Designing a nanobody against a SpoIIAA-like protein

Target, a SpoIIAA-like protein from Flavobacteriaceae: MLDISNSTMVIEPLKVLDTEIGEIKIYDNLIIMEGKEDSLFSFRTGIFILLNLISQVGIRPVVYISNRVNNYSVDPNDYKYLEMIPNLKGIAVVSYSDWAKNAAKLEKRFYKKPFETFGSLDEAKEWASSLLE

Starting nanobody, numbered sequentially along the chain: QVKLQQSGGGLVQPGGSLRLSCAASESILSLSLYGWYRQAPGNQRELVATISSNGLTYYADSVKGRFTISRDNAKNTVYLQMNNLEPGDTAVYYCNLLVLERPSDIDEYWGQGTQVTVSS

Backbone model:
């Protein structure tokens, strides 16, 4: 029996951060974030955390996965900052409703590097593996 | 407050080369990302190339193999070497610097812009 959140792969993260914007799990080549639904979401703080994390992983290629278990918005104008990060190979958004999937498709229009939406974390991880080859 | 001073643009024939420079007014000790953007008349500003503080680079597909970004940290300067220029490269080129110092704020600086014109 496979857990939908980790059904294909059981890999321990290198680090887990519990932040005001959500939980961030850091792996060798993946950064997975689950944003909080409650109260104020600070996209500036979130983008700063991501820029710092990705910039500090050295030469390792990484894929960022936004696992949107909870509903929240991202200001798509902030994607331009992530475009500047050379070792960020792609962004995957996992959405669990039709509305959330459509919102993520609109976000894709603001990002010029690889960006895709998925209905499950396993699909996003498979896509990430294809970018990291 | 950081200021970015650009130089090196001009008019060239197709197939020619130019080197753009962008000097920062002070040393950047924090993690940083330099970028070159360009904007042709009537178009949105587009990312051309980036370089991180540890030397990793990214290039837009339209310039791969022709343009090279580099940085000299001792001189606080980033460069864009542009080879085999085409008329489609005609634009105002902007240097950009992101400095990652504070959790709730991203310090972003822009150079004044440098015209590059490739005439047929």
């Amino acid at each position: 029996m496979l857990d939908i959140s980790n059904s294909t792969m059981v890999i321990e993260p290198l680090k887990v951060l519990d932040t005001e914007i959500g939980e961030i799990k850091i792996y060798d080549n993946l950064i997975i974030m689950e944003g909080k639904e409650d109260s104020l979401f600070s996209f500036r703080t979130g983008i700063f955390i991501l820029l710092n994390l990705i910039s500090q992983v050295g030469i390792r290629p990484v894929v960022y996965i936004s696992n949107r278990v909870n509903n929240y918005s991202v200001d798509p104008n902030d994607y331009k900052y992530l475009e500047m990060i050379p070792n960020l190979k792609g962004i995957a958004v996992v959405s669990y409703s039709d509305w959330a999937k459509n919102a993520a498709k609109l976000e894709k229009r603001f990002y010029k590097k690889p960006f895709e939406t998925f209905g499950s974390l396993d699909e996003a991880k498979e896509w990430a593996s294809s970018l990291l080859e | 407050q950081v200021k970015l001073q650009q130089s090196g643009g001009g008019l060239v024939q197709p197939g020619g080369s130019l080197r753009l420079s962008c000097a920062a007014s002070e040393s950047i000790l924090s993690l940083s990302l330099y970028g070159w953007y360009r904007q042709a008349p009537g178009n949105q500003r587009e990312l051309v190339a980036t370089i991180s503080s540890n030397g990793l680079t990214y290039y837009a597909d339209s310039v791969k193999g022709r343009f090279t970004i580099s940085r000299d940290n001792a001189k606080n300067t980033v460069y864009l070497q542009m080879n085999n220029l085409e008329p489609g490269d005609t634009a105002v080129y902007y240097c950009n610097l992101l400095v990652l110092e504070r959790p709730s704020d991203i310090d972003e600086y822009w150079g004044q812009g440098t015209q590059v014109t490739v005439s047929s």

All structures and binding effects here are computed predictions, not experimental findings.

1. The binder's Leu33, in CDR1, rests against target Met84. What is your call on L33H: keep, cut or indifferent? Prediction: cut; binding worsens sharply. The mutant has no reliable placement on the target. A polar imidazole is probably a poor substitute for leucine beside a greasy methionine. The starting design remains the current lead.

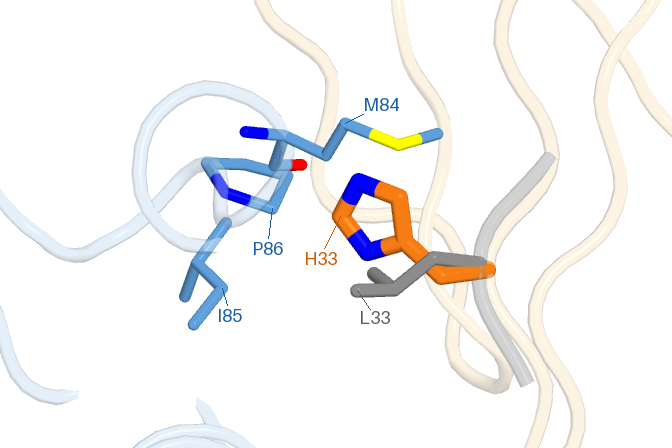
L33H overlaid on the earlier pose near target Met84, Ile85 and Pro86, with the old side chain gray, the new one orange and target residues blue. Each close-up shows one of several predicted models, with close polar atoms joined by dashes; some don't hold up in repeat predictions, and the text doesn't count them.

2. The binder's Leu29, also in CDR1, makes no consistent contact with the target. Is the L29T mutant going to bind worse? Prediction: no, better. Thr29 makes no consistent contact either, so the interface does not explain the gain; a smaller, more polar residue may suit the loop itself. L29T enters the current lead.

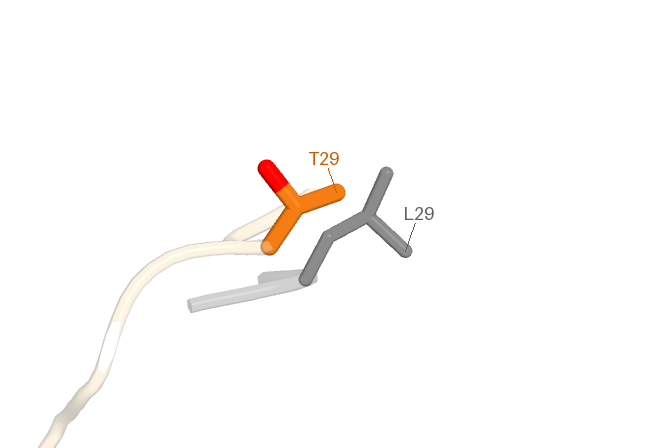
L29T, with no target residue close enough to be drawn.

3. Does L33Q, replacing the binder's leucine that lies on target Met84, leave binding unchanged? Prediction: no, binding falls steeply. No convincing complex emerges. Glutamine is flexible, but its amide needs hydrogen-bond partners that a methionine side chain is unlikely to satisfy. Leu33 stays.

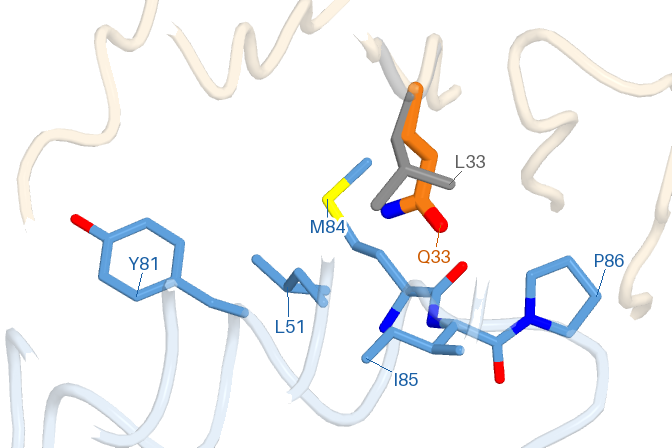
L33Q overlaid on the earlier pose, among target Leu51, Tyr81, Met84, Ile85 and Pro86.

4. The binder's Leu56, in CDR2, contacts target Ile59, Pro86 and Asn87. In its CDR3, Leu98 contacts target Tyr81 and Met84, and Ile106 contacts target Ile47 and Tyr81. Does L56M/L98R/I106Y improve complementarity? Prediction: no, binding is far worse. The mutant's position on the target is uncertain. Arg98 could bring a charge into a nonpolar patch and Tyr106 could crowd it, but no single change can be blamed. All three are dropped.

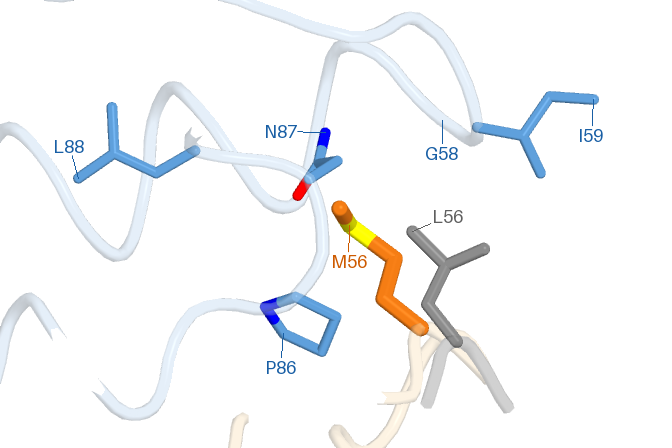
L56M overlaid on the earlier pose, near target Ile59, Pro86 and Asn87.

5. The binder's Tyr58, in CDR2, lies against target Pro86 and Lys113. Imagine a version differing from the current lead only by Y58W. How would its affinity compare? Prediction: higher. Trp58 keeps the same partners, and its broader ring probably covers the proline and the lysine's hydrocarbon stem more fully. Elsewhere, the binder's framework Leu47 gains contact with target Met84, while its Ile106 loses target Ile47. Y58W is carried forward.

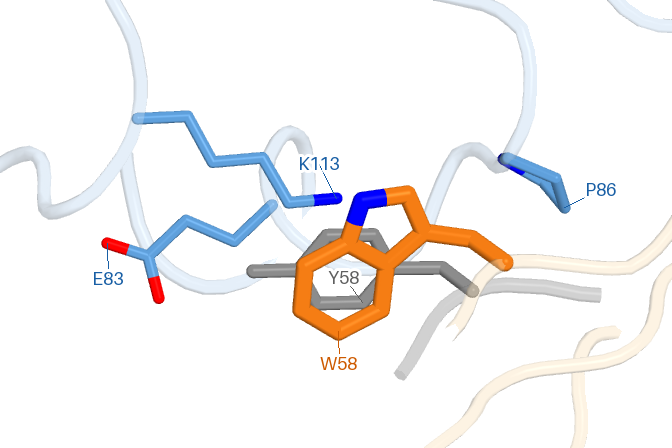
Y58W beside target Glu83, Pro86 and Lys113.

6. The binder's Asn54, in CDR2, only grazes target Ser55 and Gly58. Would N54S bind better or worse than the current lead? Prediction: much worse. The mutant finds no dependable binding position, which such light contacts do not explain. Asparagine may support the CDR2 turn or offer a polar interaction beyond serine's reach. Asn54 is retained.

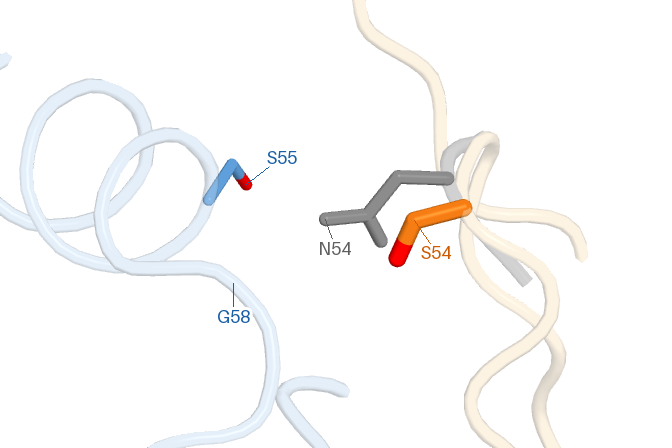
N54S near target Ser55 and Gly58.

7. W58E replaces the binder's tryptophan on target Pro86 and Lys113 with glutamate. Keep, cut or indifferent? Prediction: cut; binding is greatly weakened. The complex is no longer modelled with confidence. Glutamate could in principle pair with the lysine, but that apparently cannot make up for losing an aromatic face against the proline. Trp58 stays.

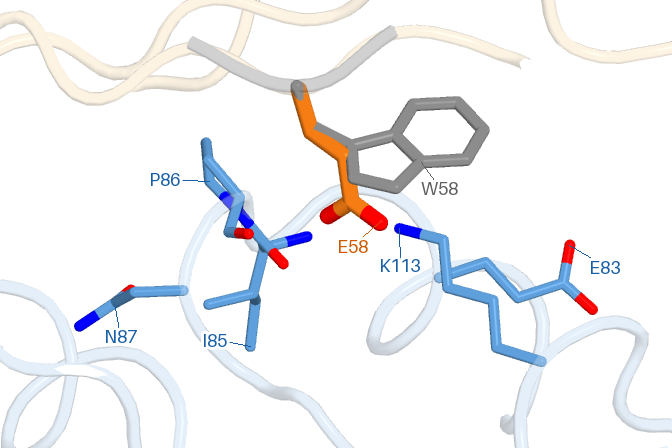
W58E overlaid on the earlier pose, near target Glu83, Pro86 and Lys113.

8. The binder's Tyr34, in CDR1, brushes target Met84. Will the Y34I mutant bind worse? Prediction: no, about equally. Ile34 is just as peripheral, suggesting that the ring adds little to the interface. The binder's Leu33 picks up target Ile85 and its Ile106 regains target Ile47, while its Leu31 loses target Ser55. The current lead keeps Tyr34.

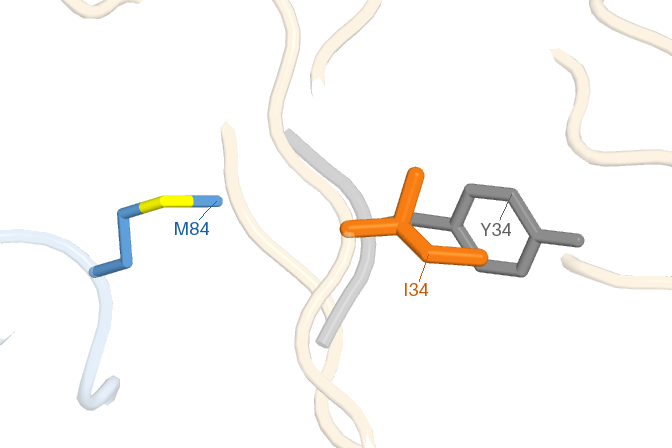
Y34I beside target Met84.

9. L33T puts threonine where the binder's leucine meets target Met84. Is binding unchanged? Prediction: no, it drops heavily. The mutant does not settle convincingly on the target. Threonine is shorter than leucine and, like histidine and glutamine, more polar, so this site probably needs a nonpolar side chain of adequate reach. The change is discarded.

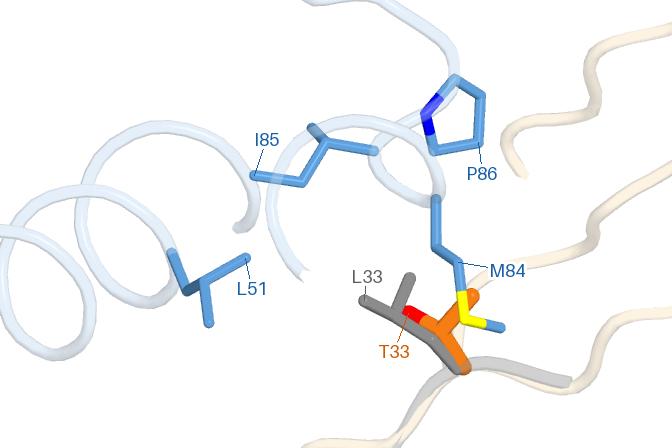
L33T overlaid on the earlier pose, near target Leu51, Met84, Ile85 and Pro86.

10. The binder's Ile106, in CDR3, sits against target Tyr81. Does I106V improve the fit? Prediction: no, binding is essentially unchanged. Val106 contacts target Phe48 and Leu51 instead, and the binder's Leu47 loses target Met84. The smaller side chain seems to trade one hydrophobic contact surface for another of similar value. Ile106 remains.

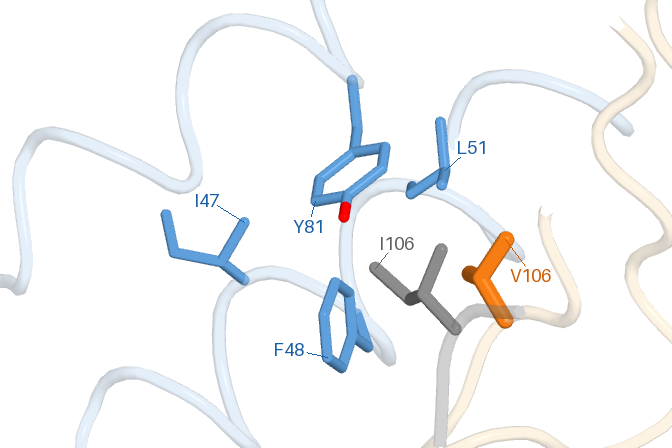
I106V among target Ile47, Phe48, Leu51 and Tyr81.

11. The binder's Leu100, in CDR3, lies on target Phe48 and Leu51. Its Asn54 skims target Ser55 and Gly58, its Thr57 skims target Pro86, and its Ser104 skims target Thr45 and Phe48. How would affinity compare after N54D/T57Q/L100T/S104T? Prediction: far lower. No trustworthy pose is found. Thr100 may cover the hydrophobic patch poorly, and Asp54 alters a position already seen to be sensitive, but the effects cannot be separated. None is adopted.

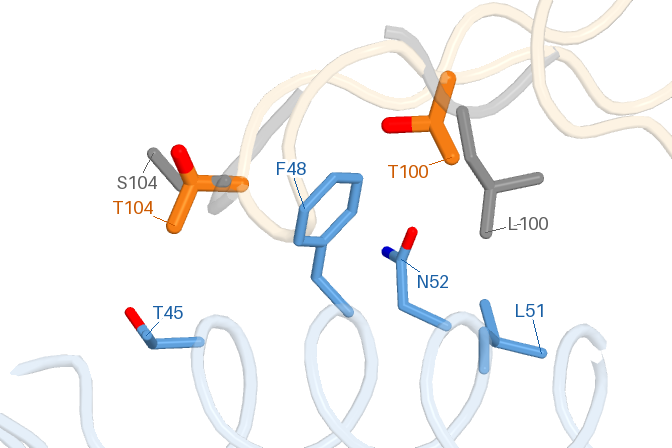
L100T and S104T overlaid on the earlier pose, near target Thr45, Phe48, Leu51 and Asn52.

12. In the binder's CDR1, Leu31 contacts target Asn52 and Ser55, and Gly35 lightly touches target Met84. Its Leu56 meets target Ile59, Pro86 and Asn87. Would L31Y/G35F/L56I bind better or worse? Prediction: far worse. How the mutant would sit on the target is unclear. Two new rings may crowd the interface, particularly where glycine had no side chain, and isoleucine's different branching could also matter. The current lead stands.

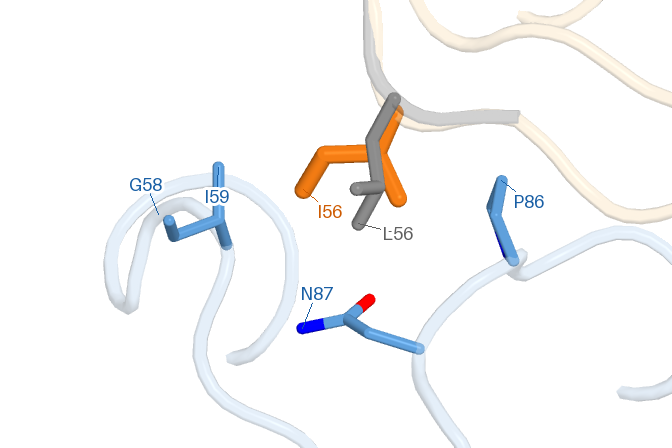
L56I overlaid on the earlier pose, near target Gly58, Ile59, Pro86 and Asn87.

13. The binder's Leu56 and Trp58 share target Pro86, with the leucine also meeting target Ile59 and Asn87 and the tryptophan target Lys113. Its Asn96, in CDR3, contacts target Met84. What is your call on L56W/W58Q/N96M? Prediction: cut; binding deteriorates greatly. The mutant lacks a well-defined pose. Losing the ring at 58 is a plausible cause, given the glutamate result, though added bulk at 56 or 96 may contribute. All three are set aside.

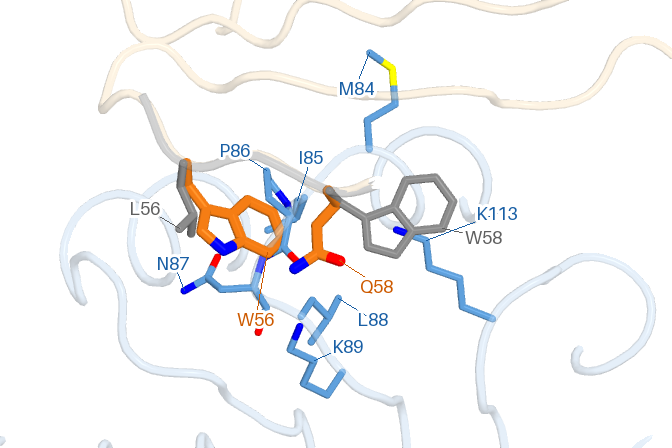
L56W and W58Q overlaid on the earlier pose, near target Met84, Pro86, Asn87 and Lys113.

14. The binder's Leu33 rests on target Met84, which its Tyr34 brushes. Its Leu100 covers target Phe48 and Leu51, and its Ser104 grazes target Thr45 and Phe48. Is L33K/Y34A/L100F/S104R going to bind worse? Prediction: yes, much worse. No reliable complex results. Lys33 fits the pattern of poorly tolerated polar residues there, but the accompanying changes are not tested alone. The current lead is kept.

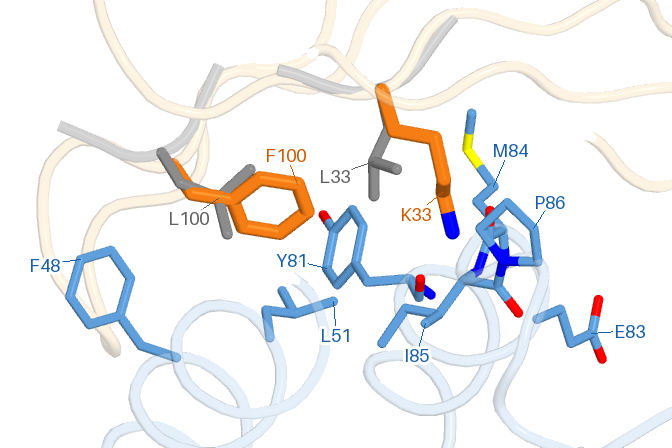
L33K and L100F overlaid on the earlier pose, near target Phe48, Leu51, Tyr81 and Met84.

15. The binder's Ser32, in CDR1, has no regular target partner, its Tyr34 just reaches target Met84, and its Leu100 contacts target Phe48 and Leu51. Does S32N/Y34V/L100P leave binding unchanged? Prediction: no, binding goes up. Each new residue keeps its predecessor's contact pattern. Elsewhere, the binder's Leu31 gains target Leu51, its Leu33 gains target Ile85, and its Pro103 gains target Thr45. Proline may stiffen CDR3 while preserving a nonpolar contact, but the credit belongs to the set. All three join the current lead.

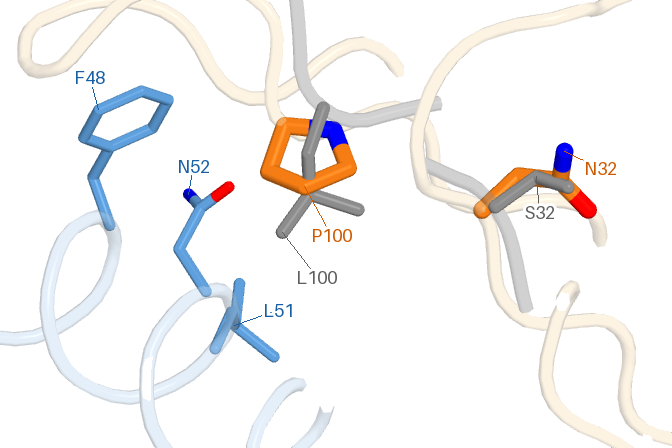
L100P and S32N, with target Phe48, Leu51 and Asn52.

16. The binder's Ser52, in CDR2, contacts target Pro86. In its CDR3, Leu98 meets target Tyr81 and Met84, while Glu101 and Arg102 skim target Phe48. Does S52I/L98V/E101R/R102S improve complementarity? Prediction: yes, binding improves. Ile52 touches target Ser55 as well as Pro86, Val98 keeps leucine's partners, and Arg101 and Ser102 remain marginal. The binder's Leu33 loses target Ile85, and its Ile106 loses target Ile47. Isoleucine's extra nonpolar surface may help, although no change is isolated. All four are carried forward.

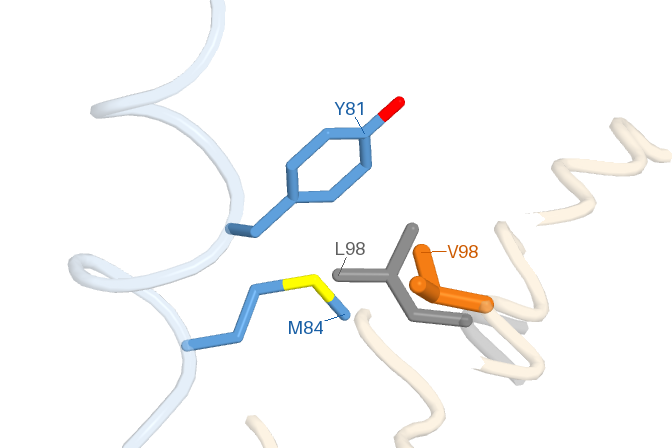
L98V beside target Tyr81 and Met84.

The best design overall carries L29T/S32N/Y34V/S52I/Y58W/L98V/L100P/E101R/R102S. It has a confidently modelled interface and is predicted to bind far better than the starting nanobody.

Final sequence: QVKLQQSGGGLVQPGGSLRLSCAASESITSLNLVGWYRQAPGNQRELVATIISNGLTWYADSVKGRFTISRDNAKNTVYLQMNNLEPGDTAVYYCNLVVPRSPSDIDEYWGQGTQVTVSS

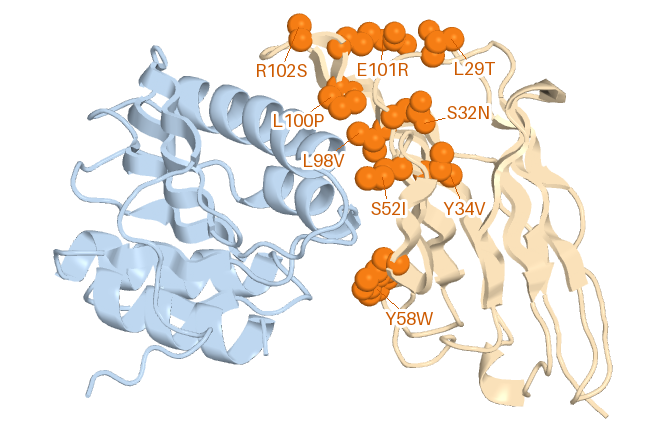
The final complex, with the target pale blue, the binder pale orange and side chains that differ from the start shown as orange spheres.

For this target, the predictions favor mostly nonpolar coverage of its helical residues Phe48, Leu51, Tyr81 and Met84 and the loop around Pro86. Met84 is central, meeting the binder's Leu33, Leu47, Thr50 and Val98, with Thr50 also hydrogen-bonding to its backbone. Leucine is the preferred residue tried at binder position 33.

Around target Pro86, the predictions favor aliphatic residues at binder positions 52 and 56 and an aromatic at 58, with tryptophan ahead of tyrosine. Target Phe48 and Leu51 are covered by the binder's Pro100, Pro103, Leu31 and Leu33. At binder position 106, isoleucine and valine serve about equally. In the final model, the binder's Asn54 hydrogen-bonds to the backbone of target Ser55, and its Glu108 forms a salt bridge with target Lys80 and a hydrogen bond with target Tyr81. Away from the interface, threonine is favored over leucine at binder position 29.

The clearest things to avoid are polar replacements for the binder's Leu33, glutamate at 58 and serine at 54. Arginine at 98 and bulky rings at 31, 35, 56, 100 or 106 appear only in poorly performing combinations, so the predictions give weaker grounds for avoiding them.